A methionine near the N-terminus of the target, a galectin from Pseudocrenilabrinae, marks the site, where the chain's first and last strands offer backbone edges and hydrophobic side chains. Every structure and binding outcome described here is computed rather than measured.

Target sequence: QDMIIKNMTFKVEQTLTVVGVIKSDPKRFVVDIGESEDRIAFHFNPCFDDNRHINIIVCNSFEGGNWHQEQYEKSFPFSPGKEFKVYITVFTSFFVVTLSNGSTFCFPNRMGAEKYSVMGFHGDAVIRSIEIK

Starting 80-residue minibinder: ERPPLIKDFAREKPITGEIARGRIVYSNLPPFEDNTSIRIDFDYEPLGDDLLVTVTVTVTKKDLETGEETETIYIDSVLL

Predicted structure:
């Protein structure tokens, strides 16, 4: 998958729901939320087998031409060839992610914007649906 | 005649001997309004050596006084 959605406003207190299907031999997939392709507030990157990252979620932000501090999450309810659903709610101070097994974690909203309008979907998952409500 | 919902269907990278992975760019979604939810559904259909992607955008608006919901549906397709 290599998909960019522009002008899809995602603002504080809304929830983004992503449904997709993981490929049969995946390395990783990515959901990006930001102001542009070069200003990523939340890079959500489940890694199945990507260098040293084995079944771990890697989160970061990209701003000013640089990646910033990585955050790792060990809950990994993603399986090759299976459907996944991820909920991401944005707040002024952080994103809250809810995974399909019910686990939740936060990632800081480092850019502090009240809304983002660009989403990226990359890697070894096919996206079935996206919803903001 | 319905205007195209998504204007920037483009391959941002050339496919250099690889079939699969043209970049899809979606723009010109309906303007955001409070009390509105937006859902995008993707359908993928092989057409020979190409992939037809049908994008269905459903905008649901809730009337704040009555609680009635109305849907507006936009459909467009891109060939990858």
């Amino acid at each position: 998958q290599d998909m960019i959605i522009k002008n899809m406003t995602f603002k504080v207190e809304q929830t983004l729901t992503v449904v997709g299907v993981i490929k049969s031999d995946p390395k990783r997939f990515v959901v990006d939320i930001g102001e542009s392709e070069d200003r990523i507030a939340f890079h959500f990157n489940p890694c199945f087998d990507d260098n040293r990252h084995i079944n771990i979620i890697v989160c970061n932000s990209f701003e000013g031409g640089n990646w910033h501090q990585e955050q790792y999450e060990k809950s990994f309810p993603f399986s090759p060839g299976k459907e996944f659903k991820v909920y991401i709610t944005v707040f002024t101070s952080f994103f809250v992610v809810t995974l399909s097994n019910g686990s939740t974690f936060c990632f800081p909203n480092r850019m502090g914007a009240e809304k983002y309008s660009v989403m990226g979907f990359h890697g070894d998952a096919v996206i079935r649906s996206i919803e903001i409500k | 005649e319905r205007p195209p919902l998504i204007k920037d269907f483009a391959r941002e990278k050339p496919i250099t001997g690889e079939i699969a992975r043209g970049r899809i760019v979606y723009s010109n979604l309906p303007p955001f309004e409070d009390n509105t939810s937006i859902r995008i559904d993707f359908d993928y259909e092989p057409l020979g050596d190409d992939l037809l992607v049908t994008v269905t955008v459903t905008v649901t608006k809730k009337d704040l006084e009555t609680g009635e919901e109305t849907e507006t549906i936009y459909i467009d397709s891109v060939l990858l």

Binder strand 2 pairs with target D2, I4 and K6, while strand 3 pairs with target R128, I130 and I132. Each trial applies swaps to the template, the best design so far. All swaps are in the binder, and target residues are labelled as such.

## Trial 1: L29Y/I40W

L29Y/I40W makes no appreciable predicted difference, so the template stays. Loop residue 29 trades packing against target N7 and M8 for a hydrogen bond to that asparagine. On strand 3, W40 keeps isoleucine's contacts with target I5 and M8, suggesting room for a larger hydrophobic group.

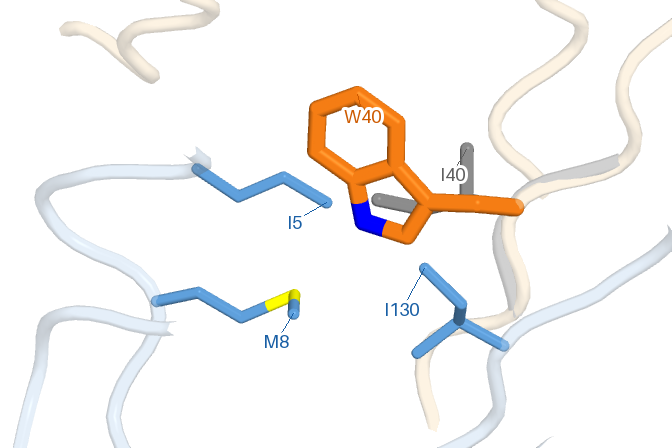
I40W, with the old side chain gray, the new one orange, and target I5, M8 and I130 blue. Here and below, any dashes link polar atoms that lie close in one sampled model; a bond that most other predictions lack is treated as absent in the text.

## Trial 2: R23Q/V25A

The calculation is indifferent to R23Q/V25A, and neither strand 2 swap is kept. Q23 loses the salt bridges to target D2 and E37, and A25 only grazes target K6, where valine rested. These side-chain contacts appear dispensable.

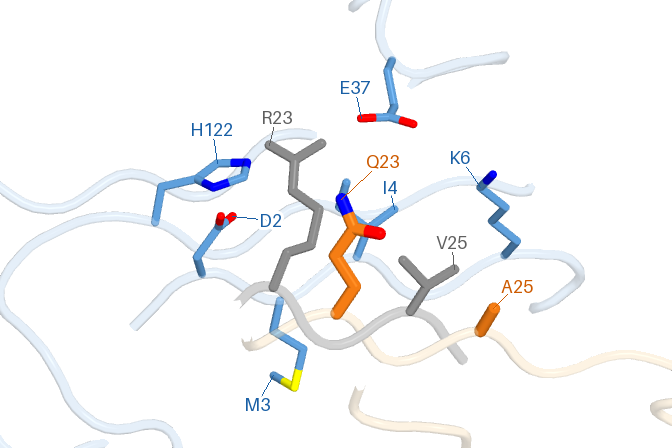
R23Q/V25A beside target D2, I4, K6 and E37.

## Trial 3: R23Q/I24V

R23Q/I24V is expected to bind about as well as the template, which stands. The salt bridges disappear again. V24 loses a backbone hydrogen bond to target D2 but still meets target M3, so a smaller branched side chain seems adequate.

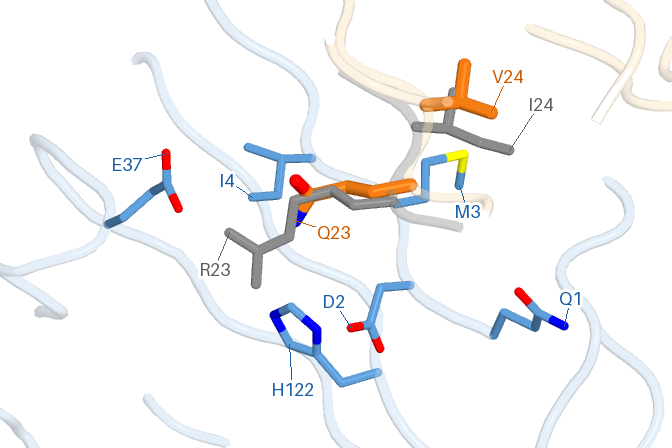
R23Q/I24V with target D2, M3, I4 and E37.

## Trial 4: S27D/F42K

S27D/F42K brings a large predicted loss and is dropped. Loop residue D27 engages target K6 and N7 more closely. On strand 3, K42 keeps its backbone bond but loses phenylalanine's packing against target I127 and I130. Placing a charge in this nonpolar patch is the likelier cause, though the swaps are not separated.

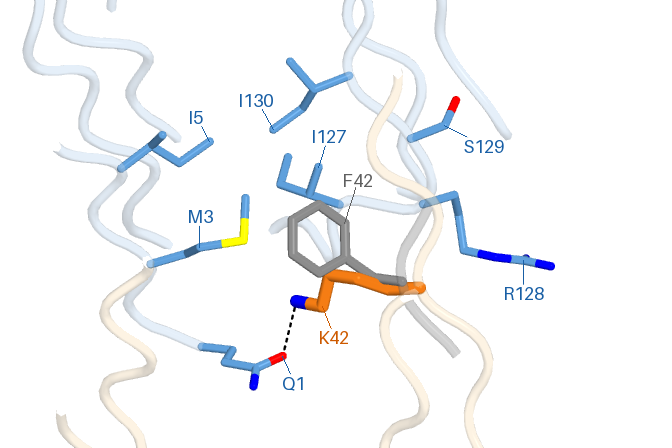
F42K among target M3, I127, R128 and I130.

## Trial 5: I24V/R39I

I24V/R39I is strongly disfavored by the calculation and set aside. The variant cannot be placed reliably, leaving its contacts unknown. Since I24V is tolerated in trial 3, suspicion falls on losing R39, whose positive side chain lies against acidic target E131 in the template.

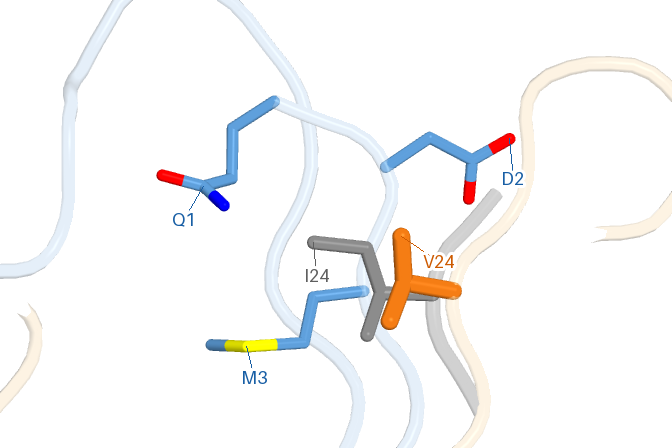
I24V near target Q1, D2 and M3.

## Trial 6: S37E/Y44G

S37E/Y44G is expected to be a much weaker binder and is discarded. No dependable binding arrangement emerges. In the template, S37 meets target K133 and Y44 covers target V126 and I127, at opposite ends of strand 3. Glycine removes that cover and may loosen the strand, although E37 could contribute.

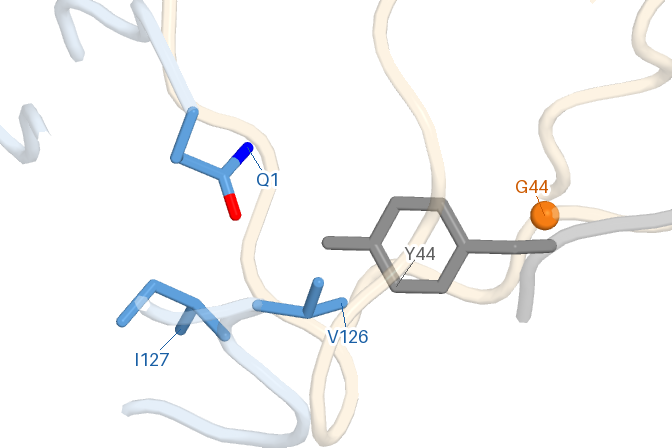
Y44G laid onto the template's pose, with target Q1, V126 and I127.

## Trial 7: V25F/I40D

A large predicted loss follows V25F/I40D, leaving the template unchanged. The variant's placement is uncertain. I40 normally sits against target I5 and M8, where burying an aspartate would probably be costly. An effect of the bulkier F25 near target K6 cannot be excluded.

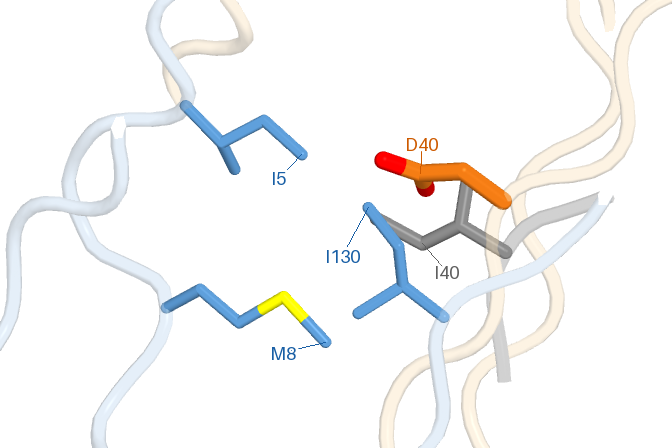
I40D overlaid on the template's pose, beside target I5, M8 and I130.

## Trial 8: L29F/Y44R

L29F/Y44R comes out roughly level in the calculation and is not adopted. F29 adds contact with target I5. R44 stops packing against target I127 but retains the hydrogen bond to its backbone and the contact with target V126. Arginine's long stem may partly replace the ring.

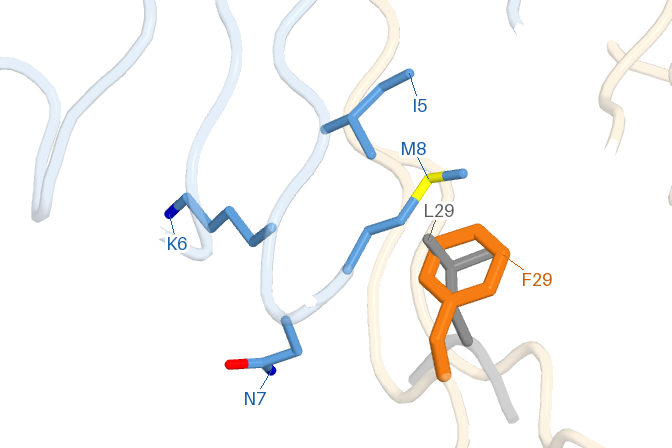
L29F with target I5, K6, N7 and M8.

## Trial 9: I24V/F42V

The calculation disfavors I24V/F42V, so the template holds. V24 no longer touches target M3, and V42 falls short of target I127 and I130. Both keep their backbone bonds, which points to lost side-chain packing, probably mostly at position 42.

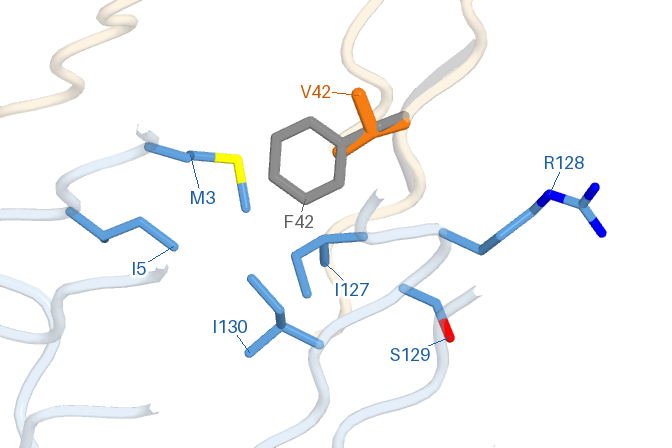
F42V facing target M3, I127 and I130.

## Trial 10: R23K/F42V

R23K/F42V gives a predicted loss and is also dropped. K23 keeps the salt bridge to target E37 but not to target D2, while V42 again misses both isoleucines. Since position 23 tolerates even glutamine, valine's short reach is the more plausible explanation.

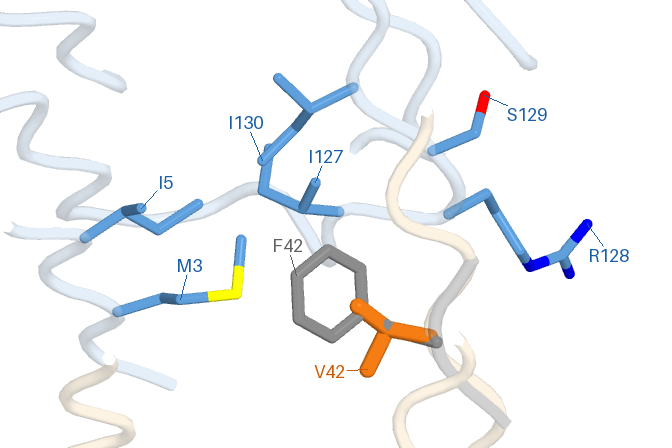
F42V with target M3, I5, I127 and I130.

## Trial 11: A10E/R11Y

A10E/R11Y yields a predicted gain and becomes the template. Neither strand 1 position contacts the target consistently, before or after. Elsewhere, Y44 gains a hydrogen bond to target Q1, but the contacts offer no direct explanation for the swaps' effect.

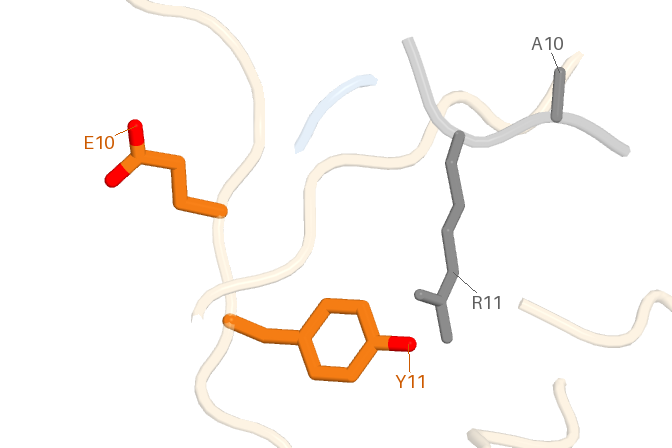
A10E/R11Y, with the old binder laid onto the new pose.

## Trial 12: S37W/Y44H

S37W/Y44H is heavily disfavored by the calculation and is not kept. W37 still rests on target K133. H44 retains contact with target V126 but loses the hydrogen bonds to target Q1 and I127, along with packing on the latter. The tolerated R44 preserves the bond to that backbone, hinting that it matters, though tryptophan may share the blame.

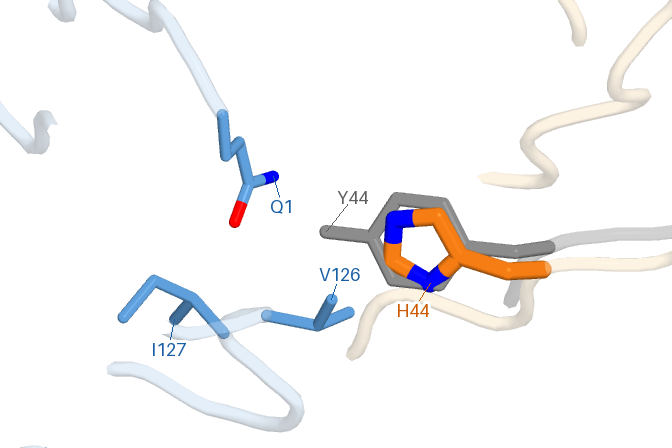
Y44H beside target Q1, V126 and I127.

## Trial 13: I24G/F32T

With I24G/F32T the design is expected to be a weaker binder, and the template remains. G24 gives up packing against target M3 and a backbone bond to target D2. In the loop, T32 loses phenylalanine's contact with target K11 and only brushes target T9. Either reduction could account for the result.

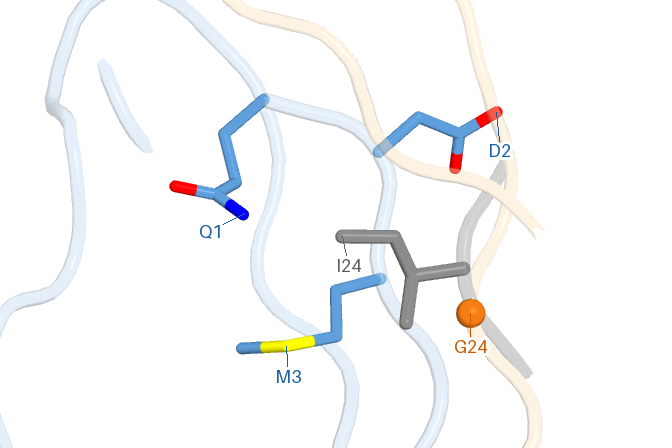
I24G next to target Q1, D2 and M3.

## Trial 14: K7I/S27N

K7I/S27N produces a large predicted gain and is carried forward as the template. The binder shifts on the target. Where K7 had no lasting contact, I7 on strand 1 lies against target M3 and I5, and binder residues 2 to 4 engage target N7. N27 leaves target K6 and N7, and R23 loses its salt bridges. Isoleucine suits both a strand and a nonpolar surface, so it plausibly drives the rearrangement, although N27 may help release the old one.

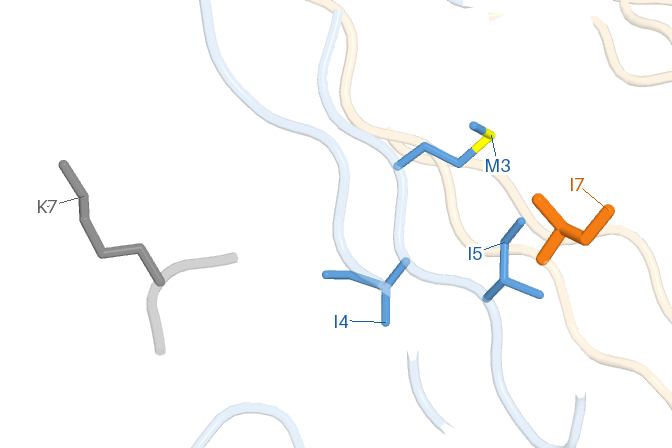
K7I with target M3, I4 and I5, the old binder laid onto the new pose.

## Trial 15: R2E/D41A

Predicted binding is essentially unchanged by R2E/D41A, so neither swap is retained. E2 loses arginine's hydrogen bond to the backbone of target N7, apparently at little cost. Position 41 only skims target R128 and S129 with either side chain.

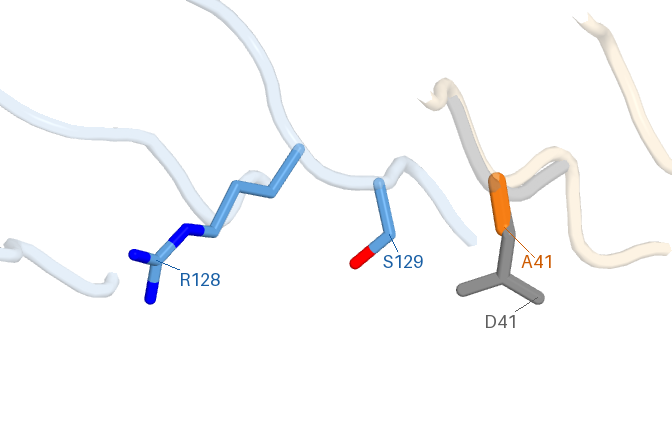
D41A near target R128 and S129.

## Trial 16: I7K/D8Q

I7K/D8Q is expected to bind far more weakly and is rejected. K7 loses the packing against target M3 and I5. Q8 lacks aspartate's backbone pairing with target I4 and its salt bridge to target K6. This supports strand 1 as an anchor, without showing which swap costs more.

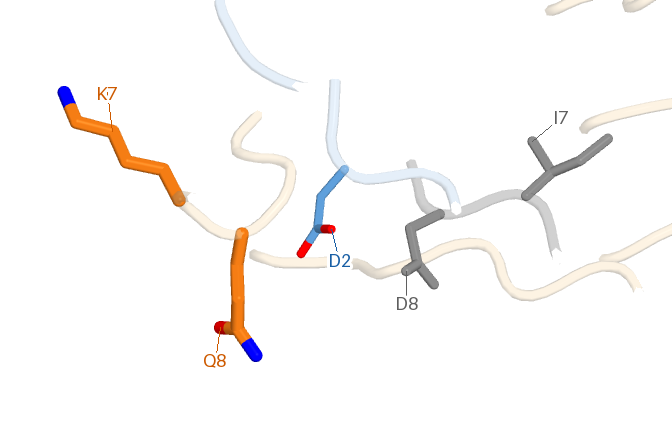
I7K/D8Q with target D2, the old binder superimposed on the new pose.

## Trial 17: F42L/T56I

F42L/T56I is neither favored nor disfavored by the calculation, and the template stays. L42 no longer packs against target R128 or I130 but, unlike valine or lysine earlier, reaches target I127. Leucine may be just large and nonpolar enough. Position 56, on strand 4, makes no persistent target contact.

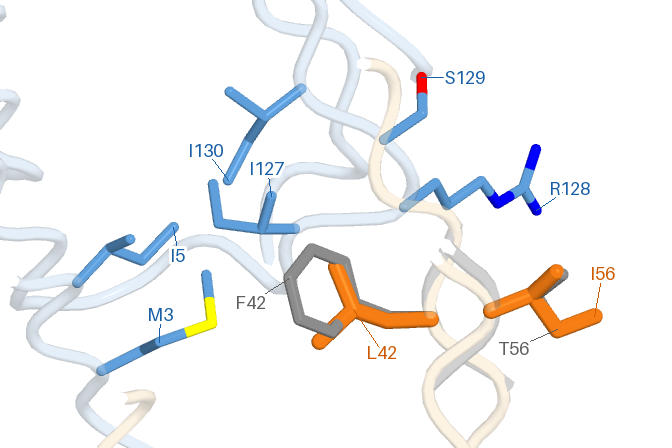
F42L/T56I with target M3, I127, R128 and I130.

## Trial 18: F42L/D76K

F42L/D76K shows no clear predicted gain or loss and is left aside. L42 again touches target M3 and I127 and keeps its backbone bond to target R128. The charge reversal on strand 5 has no regular target partner, which probably explains its tolerance.

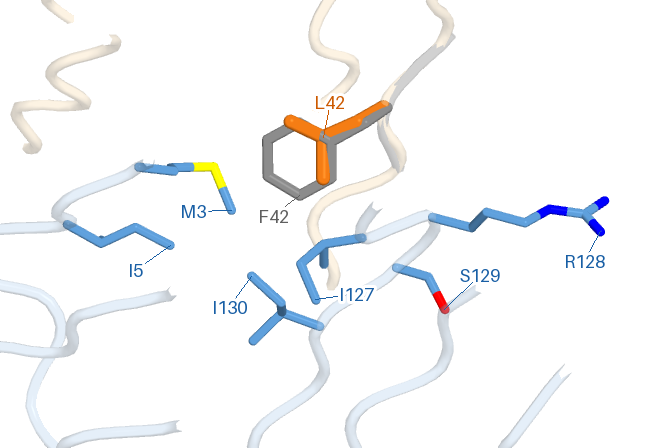
F42L among target M3, I5, I127 and I130.

## Trial 19: P3N/D41N

P3N/D41N roughly ties with the template in the calculation and does not replace it. N3 rests against target N7 as proline does, and N41 remains marginal to target R128 and S129. R2 loses its hydrogen bond, again without evident penalty.

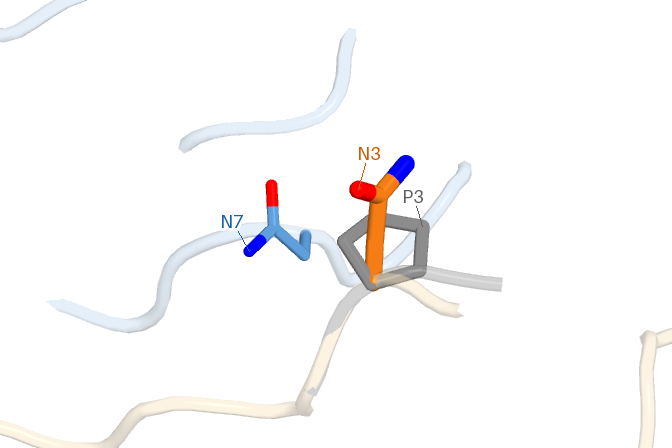
P3N beside target N7.

## What the target wants

The best design comes from trial 14 and carries K7I/A10E/R11Y/S27N. It is expected to be a much stronger binder than the start, and its interface is predicted with confidence.

Final sequence: ERPPLIIDFEYEKPITGEIARGRIVYNNLPPFEDNTSIRIDFDYEPLGDDLLVTVTVTVTKKDLETGEETETIYIDSVLL

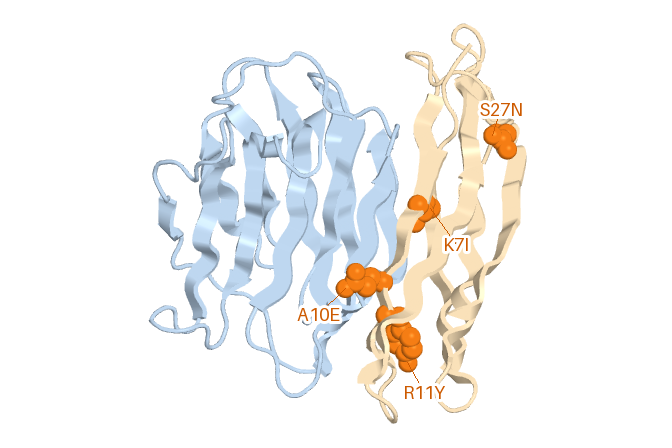
The final complex, with the target pale blue, the binder pale orange and side chains that differ from the start as orange spheres.

The predictions favor a binder that pairs with both terminal strands of the target and covers their hydrophobic side chains. On strand 1, that means a nonpolar I7 against target M3 and I5, beside an acidic D8 facing target K6. E10 and Y11 are favored as a pair, and end up meeting target D2 and Q1.

On strand 3, the predictions favor a hydrophobic residue at 40 against target M8, phenylalanine or leucine at 42 to reach target I127, and a residue at 44 that covers target V126 while bonding to the neighbouring backbone, as tyrosine and arginine do. R39 opposite target E131 also seems worth keeping. Positions 2, 3, 23 and 41 appear permissive.

With the caveat that every swap is tested in a pair, the predictions argue against lysine at 7 or 42, aspartate at 40, valine at 42, and glycine or histidine at 44.